Scientist: The target is a thiol-disulfide isomerase from Hirschia: MSLSNIVITSKDTPFNETENASEKLEAARTSSLVRNVPLLILFGGNWCPDARLMSATLEHEDVLNVIGNKFEIVQIDIGKHERNQSLYAALGFEELEGLPAIMVLSPNGELLNKADVFAWRDARNIPTEQFVSSMCSLVD

The starting minibinder is: MSKEEKAIKKFLEKGEEIVEQLEELAKKGGEEVKERYKLFKELKKEYKGSKEALARIFAATAFALANVKRSPKLAETQFEGIKKAIKKLLQ

Folding the sequences together gives this model.
């Protein structure tokens, strides 16, 4: 199935509000180093429809057939901006201008997509193929 | 080859076998993943080489295992990447 024709269905609560997000992110960064691929971080919350859609996009088999071997992927719950703020603050963002926020780090921790972190906050109106193409352009 | 280099190579070969078994289980999904994780932990106990390399491979494997049920395709690609990393270390 081509990416232009897939239908993605969101889950009700894809973000884990009770896990230790700092430990999860650390494990994801270690996996990024081991696999030697950039780390794609999704920040969002269950209240945000576009964040839930992006979470489902990143789990979709057709999307992962393209990007799954090019990125390590992790998602981090931030609630309504009251949880885990230190994790995106450490990446240079005192606040998130919109959700979902996508931050892509090289294995060495360099932010590769600074200009486009918030480009996905209207995810329901952005074709999946456009998102995937944009992510792939970061590793070329 | 030094004593430490032989130990690292032996451990990485066992770890690669376990990663391959976990990859097959991730494709099928199920409780067998827990038993393979236990086996990987036993191999970690036997490893006498670089603690940092072991810890990273263990952490990456644990992260992939956490995705097996929720996102089996992602777990599959994670295990493939771990296997490649182990093979590169053995070159």
């Amino acid at each position: 199935m081509s990416l232009s024709n897939i239908v993605i269905t969101s889950k009700d609560t894809p973000f884990n509000e009770t896990e230790n997000a700092s430990e999860k992110l650390e494990a994801a960064r270690t996996s990024s180093l081991v696999r030697n691929v950039p780390l794609l971080i999704l920040f969002g919350g269950n209240w945000c429809p576009d964040a839930r859609l992006m979470s489902a996009t990143l789990e979709h088999e057709d999307v992962l057939n393209v990007i799954g071997n090019k990125f390590e992927i992790v998602q981090i719950d931030i609630g309504k901006h009251e949880r885990n703020q230190s994790l995106y603050a450490a990446l240079g963002f005192e606040e998130l201008e919109g959700l979902p926020a996508i931050m892509v780090l090289s294995p060495n921790g360099e932010l590769l997509n600074k200009a486009d972190v918030f480009a996905w906050r209207d995810a329901r109106n952005i074709p999946t193929e456009q998102f995937v193409s944009s992510m792939c352009s970061l590793v070329d | 080859m030094s004593k430490e280099e032989k130990a690292i190579k032996k451990f990485l070969e066992k770890g690669e076998e376990i990663v391959e078994q976990l990859e097959e289980l991730a494709k099928k999904g199920g409780e067998e993943v827990k038993e393979r994780y236990k086996l990987f932990k036993e191999l970690k106990k036997e490893y006498k080489g670089s603690k940092e390399a072991l810890a990273r491979i263990f952490a990456a494997t644990a992260f992939a295992l956490a995705n097996v049920k929720r996102s089996p395709k992602l777990a599959e690609t994670q295990f493939e990447g771990i296997k490649k990393a182990i093979k590169k270390l053995l070159q």

Colleague: Every structure and binding effect here is computed, not measured.

Scientist: Binder Ala60 touches target Ser31 and Val34, and binder Lys73 meets Glu61, Leu64 and Asn65. Is Ala60Asn/Lys73Asn less sticky?

Colleague: Yes, it is predicted to be far less sticky, with no reliable placement. Asparagine may crowd alanine's site, though either replacement could be responsible.

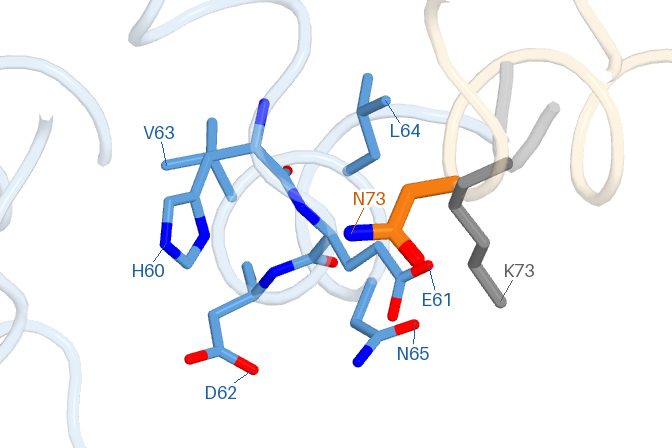
Lys73Asn overlaid on the earlier pose near target Glu61, Leu64 and Asn65, with the old side chain gray, the new orange and target residues blue. Only one of the repeated predictions is pictured each time, with dashes for its possible hydrogen bonds; the text follows the consensus of the predictions, so the two can differ.

Scientist: Binder Arg70 forms a salt bridge with target Glu59 and hydrogen bonds with Ser55, Gln75 and Pro14's backbone. Binder Leu74 touches target Leu64 and Ile73. Does Arg70Met/Leu74Phe outperform the baseline?

Colleague: No, predicted binding is far weaker. Phenylalanine keeps leucine's partners, while methionine merely rests against Glu59 and Gln75. Lost polar bonds or added bulk may contribute.

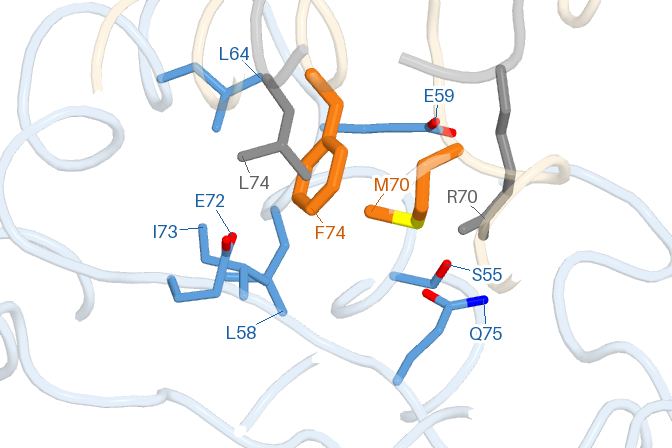
Arg70Met/Leu74Phe near target Glu59, Leu64, Ile73 and Gln75.

Scientist: Binder Phe63 lies against target Ala27, Ala28, Glu72 and Val74, and binder Thr77 hydrogen-bonds to Gly68's backbone. Should Phe63Tyr/Thr77Lys keep, gain or lose binding?

Colleague: It is expected to keep it. Tyrosine adds a hydrogen bond to target Ile73's backbone, while lysine touches Gly68 and Asn69 without threonine's bond. These effects may cancel, and the baseline stays.

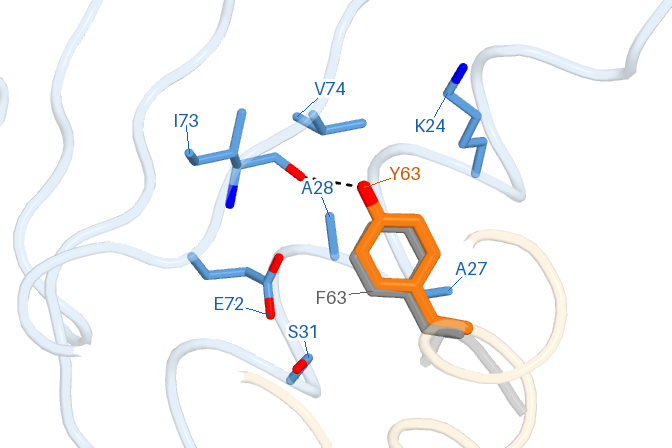
Phe63Tyr near target Ala27, Ala28 and Ile73.

Scientist: From those same contacts, does Phe63Tyr/Thr77Phe improve affinity?

Colleague: Yes, predicted affinity improves, and this mutant becomes the baseline. Tyrosine bonds as before, and phenylalanine covers target Gly68 and Asn69. Only position 77 differs from the previous mutant, suggesting that a ring suits this helix surface better than lysine does.

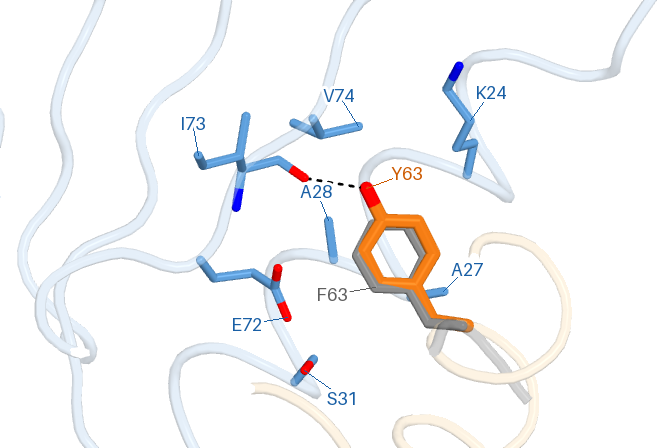
Phe63Tyr beside target Glu72, Ile73 and Val74.

Scientist: Binder Phe11 has no lasting target contact, while Leu74 touches target Leu64 and Ile73. Does Phe11Ile/Leu74Lys make the binder stickier?

Colleague: No, it is modelled as less sticky. Lysine still touches Leu64 and gains a hydrogen bond to Ile73's backbone, so the contacts do not explain the decline.

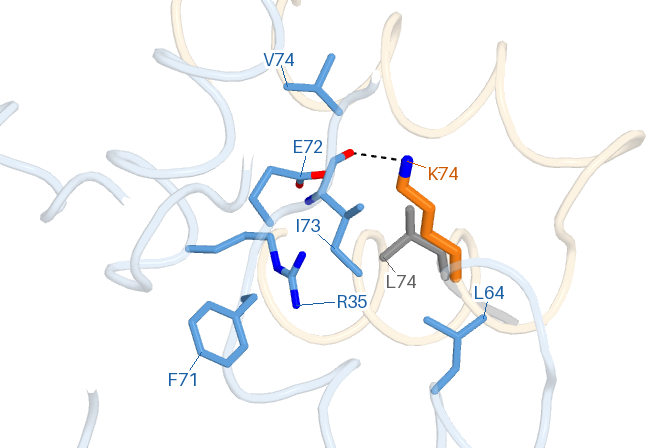
Leu74Lys near target Leu64 and Ile73.

Scientist: Binder Tyr63 covers the target patch around Ala27 and Ala28, and Arg70 pairs with target Glu59. Is Tyr63Glu/Arg70Lys less sticky?

Colleague: Yes, far less, by prediction. Glutamate loses the ring's contacts and approaches target Glu72, while lysine loses the salt bridge and approaches target Lys24. Repulsion between like charges probably compounds the lost packing.

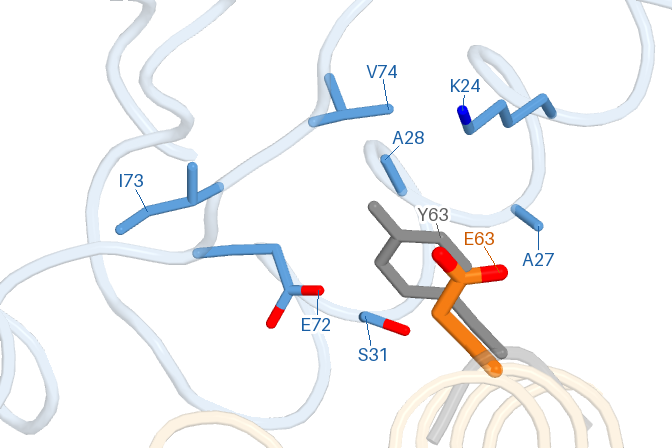
Tyr63Glu near target Ala27, Ala28 and Glu72.

Scientist: Replacing that same ring and salt-bridging arginine, does Tyr63Met/Arg70Gln outperform the baseline?

Colleague: No, it is computed to underperform badly. Methionine keeps tyrosine's packing partners but lacks its hydrogen bond, and glutamine only grazes target Glu59. The patch may prefer a flat ring, although neither replacement is isolated.

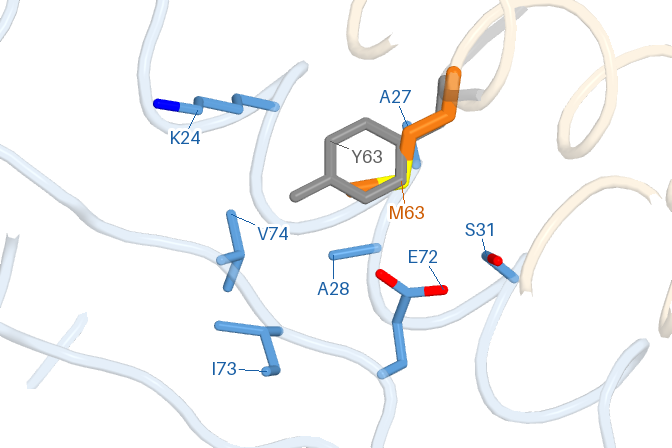
Tyr63Met near target Ala27, Ala28 and Val74.

Scientist: Binder Ala60 sits against target Ser31 and Val34, and Ser71, in a binder loop, brushes Glu59 and Leu64. Should Ala60Asn/Ser71Arg keep, gain or lose binding?

Colleague: A large loss is expected, and no dependable complex emerges. Either position may lack room for a larger side chain.

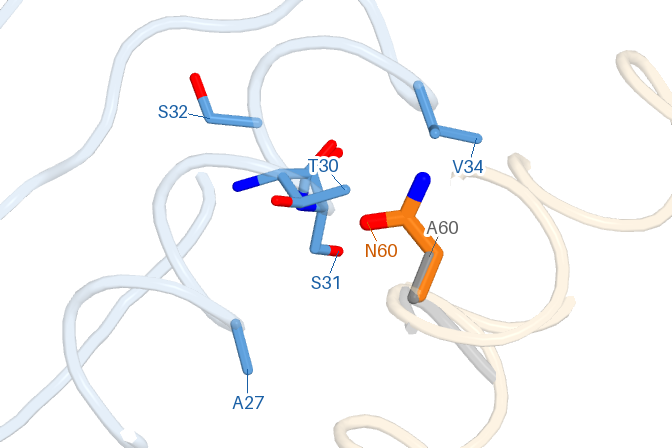
Ala60Asn overlaid on the earlier pose near target Ser31 and Val34.

Scientist: Binder Ala60 has those same neighbours, and Lys73 hydrogen-bonds to target Asn65. Does Ala60Gln/Lys73Phe improve affinity?

Colleague: No, predicted affinity drops sharply, leaving the placement uncertain. Every mutant enlarging Ala60 fares poorly, which suggests a tight fit against the target helix.

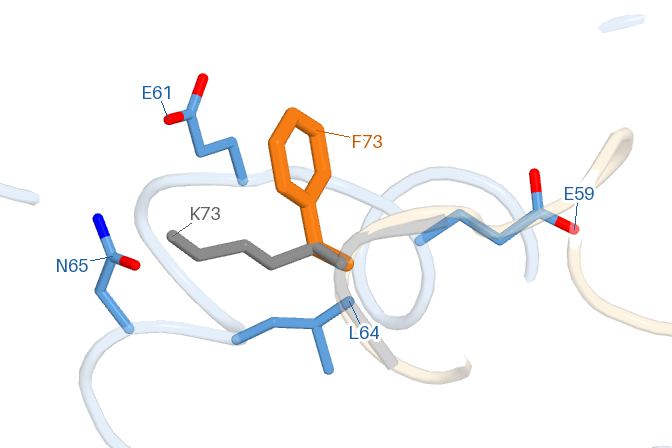
Lys73Phe near target Glu61, Leu64 and Asn65.

Scientist: Arg36, in the binder's second helix, has no stable target contact, and Leu74 touches target Leu64 and Ile73. Is Arg36Phe/Leu74Lys stickier?

Colleague: Yes, it is predicted to be stickier, and both replacements join the baseline. Lysine touches target Ile73 and bonds to its backbone, while binder Arg56 reaches Leu33. Since Leu74Lys loses ground alongside Phe11Ile, its companion seems to matter, perhaps through the binder's own fold.

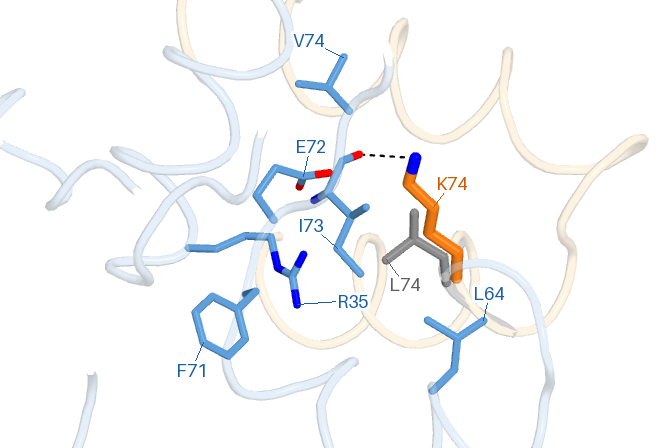
Leu74Lys beside target Leu64, Glu72 and Ile73.

Scientist: Binder Arg70 engages target Pro14 and Glu59, and Phe77 now covers target Leu64, Asn65, Gly68 and Asn69. Is Arg70Gln/Phe77Ala less sticky?

Colleague: No, it is modelled as about equally sticky, so the baseline stays. Glutamine makes no steady contact, but alanine still touches Gly68 and Asn69, and its backbone bonds to target Arg35. Binder Lys73 also bonds to Asn65. These gains may compensate, and neither old side chain appears essential here.

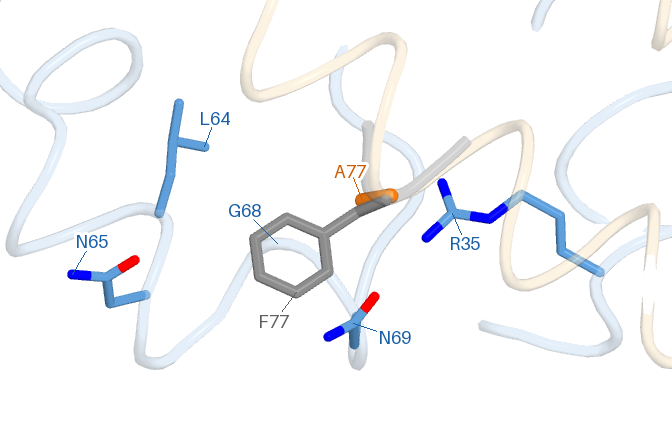
Phe77Ala near target Arg35, Gly68 and Asn69.

Scientist: Binder Lys10 grazes target Glu23, and Tyr63 bonds to target Ile73's backbone. Does Lys10Ala/Tyr63Phe outperform the baseline?

Colleague: No, they are predicted to perform alike, and neither replacement is kept. Alanine has no lasting contact, and phenylalanine loses the bond but still covers target Ala27 and Ala28. The ring probably matters more than the hydroxyl.

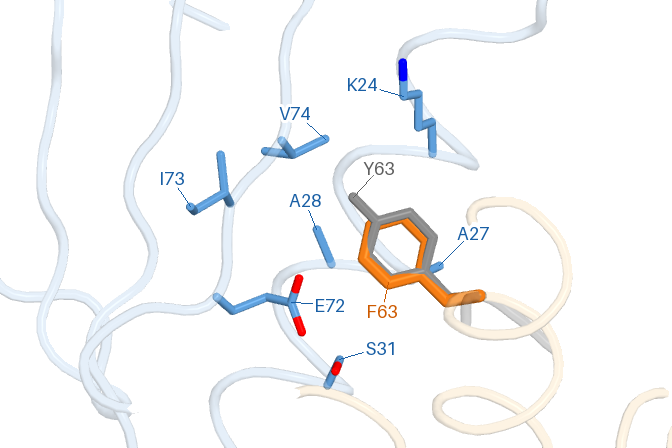
Tyr63Phe near target Ala27, Ala28 and Ile73.

Scientist: Binder Arg56 leans on target Thr30 and Leu33, and Phe77 covers the target surface around Gly68. Should Arg56Ile/Phe77Met keep, gain or lose binding?

Colleague: It is expected to keep it, leaving the baseline unchanged. Isoleucine meets target Thr30 and Val34, while methionine touches Leu64 and Gly68 and bonds through its backbone to Arg35. Other nonpolar packing apparently suffices.

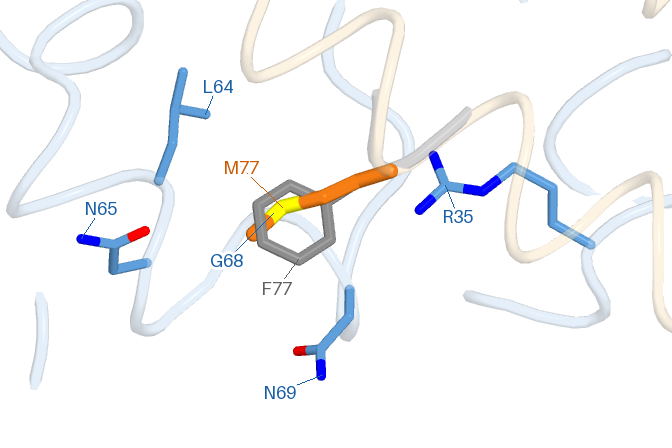
Phe77Met near target Arg35, Leu64 and Gly68.

Scientist: Binder Arg56 has those same partners, and Gln78 hydrogen-bonds to target Glu72. Does Arg56Lys/Gln78Glu improve affinity?

Colleague: No, computed affinity is steady, and the baseline holds. Lysine keeps arginine's contacts. Glutamate loses the hydrogen bond and lies against target Glu72 and Arg35, whose positive charge may offset the repulsion.

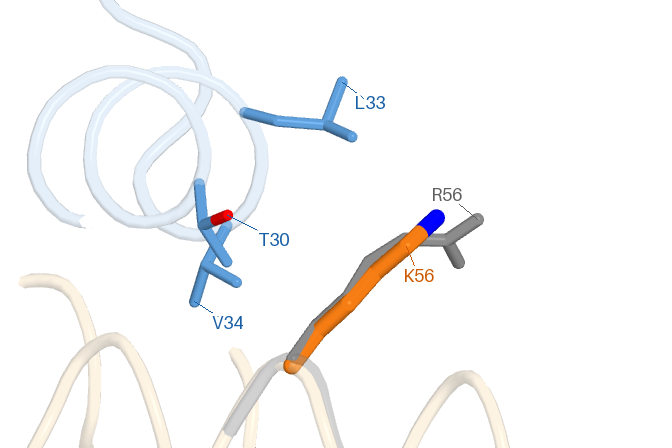
Arg56Lys near target Thr30 and Leu33.

Scientist: Binder Ser71 skims target Glu59 and Leu64, and Gln78 bonds to target Glu72. Is Ser71Asn/Gln78Asp stickier?

Colleague: No, it is predicted to be much less sticky, with no trustworthy pose. Asparagine may disturb the loop, or aspartate may repel Glu72.

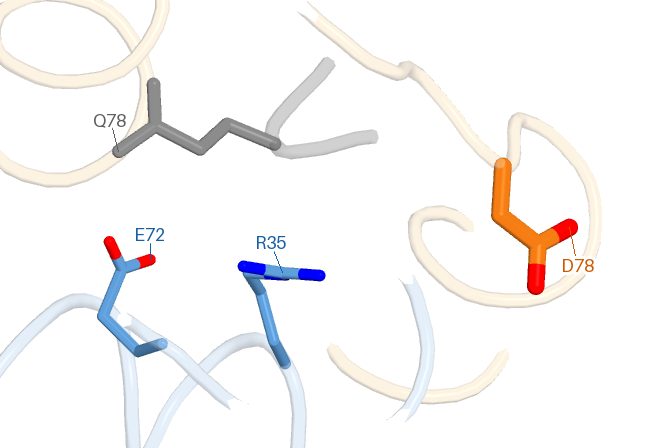
Gln78Asp overlaid on the earlier pose near target Arg35 and Glu72.

Scientist: With binder Arg56 on target Thr30 and Leu33, and Ser71 hardly touching the target, is Arg56Ile/Ser71Val less sticky?

Colleague: Yes, far less in the prediction, and its placement is unresolved. Because Arg56Ile is tolerated alongside Phe77Met, suspicion falls on valine, whose branched side chain may strain the loop.

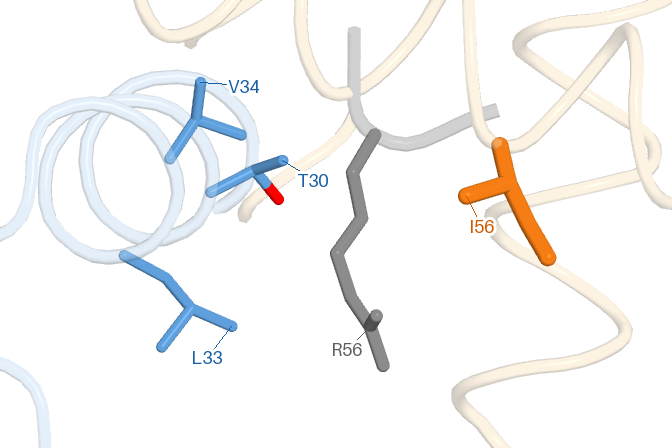
Arg56Ile overlaid on the earlier pose near target Thr30, Leu33 and Val34.

Scientist: Binder Phe11 lacks a steady target partner, and Ala59 only brushes target Thr30. Does Phe11Ile/Ala59His outperform the baseline?

Colleague: Yes, it is predicted to outperform it and becomes the baseline. Histidine lies against target Glu26, Ala27 and Thr30 and hydrogen-bonds to Thr30. That broader contact plausibly helps, though isoleucine, still off the interface, could contribute indirectly.

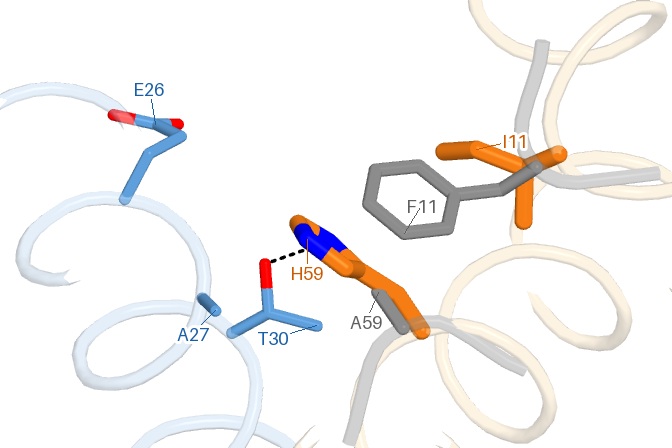
Phe11Ile/Ala59His, with target Glu26, Ala27 and Thr30.

Scientist: Which design is best overall?

Colleague: Phe11Ile/Arg36Phe/Ala59His/Phe63Tyr/Leu74Lys/Thr77Phe, which has a confidently modelled interface and far better predicted binding than the start: MSKEEKAIKKILEKGEEIVEQLEELAKKGGEEVKEFYKLFKELKKEYKGSKEALARIFHATAYALANVKRSPKKAEFQFEGIKKAIKKLLQ

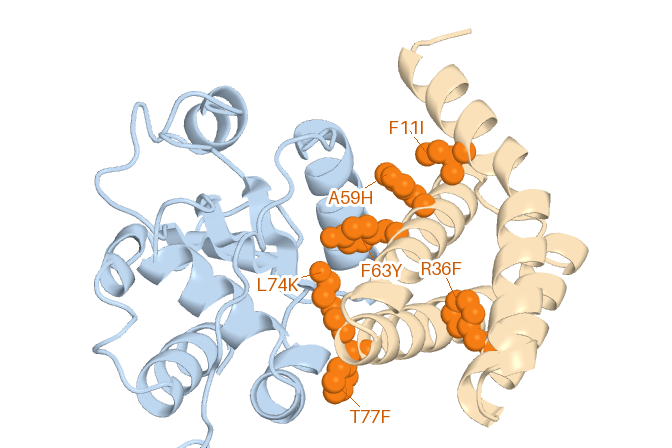
The final complex, with the target pale blue, the binder pale orange and replaced side chains as orange spheres.

Scientist: What does this target want from a binder?

Colleague: On the binder's third helix, the predictions favor histidine at 59 against target Thr30, a small alanine at 60 against Ser31 and Val34, and an aromatic ring at 63 over Ala27 and Ala28. On the fourth, they favor Lys73 bonding to target Asn65, Phe77 over Gly68, Gln78 bonding to Glu72 and, depending on its companions, Lys74 reaching target Ile73's backbone.

Binder positions 56, 77 and 78 accept some alternatives. Arg70, paired with target Glu59, is the safer choice, though one mutant manages without it. Paired replacements leave individual blame uncertain, but the predictions argue against enlarging binder Ala60 or Ser71, or removing the ring at 63.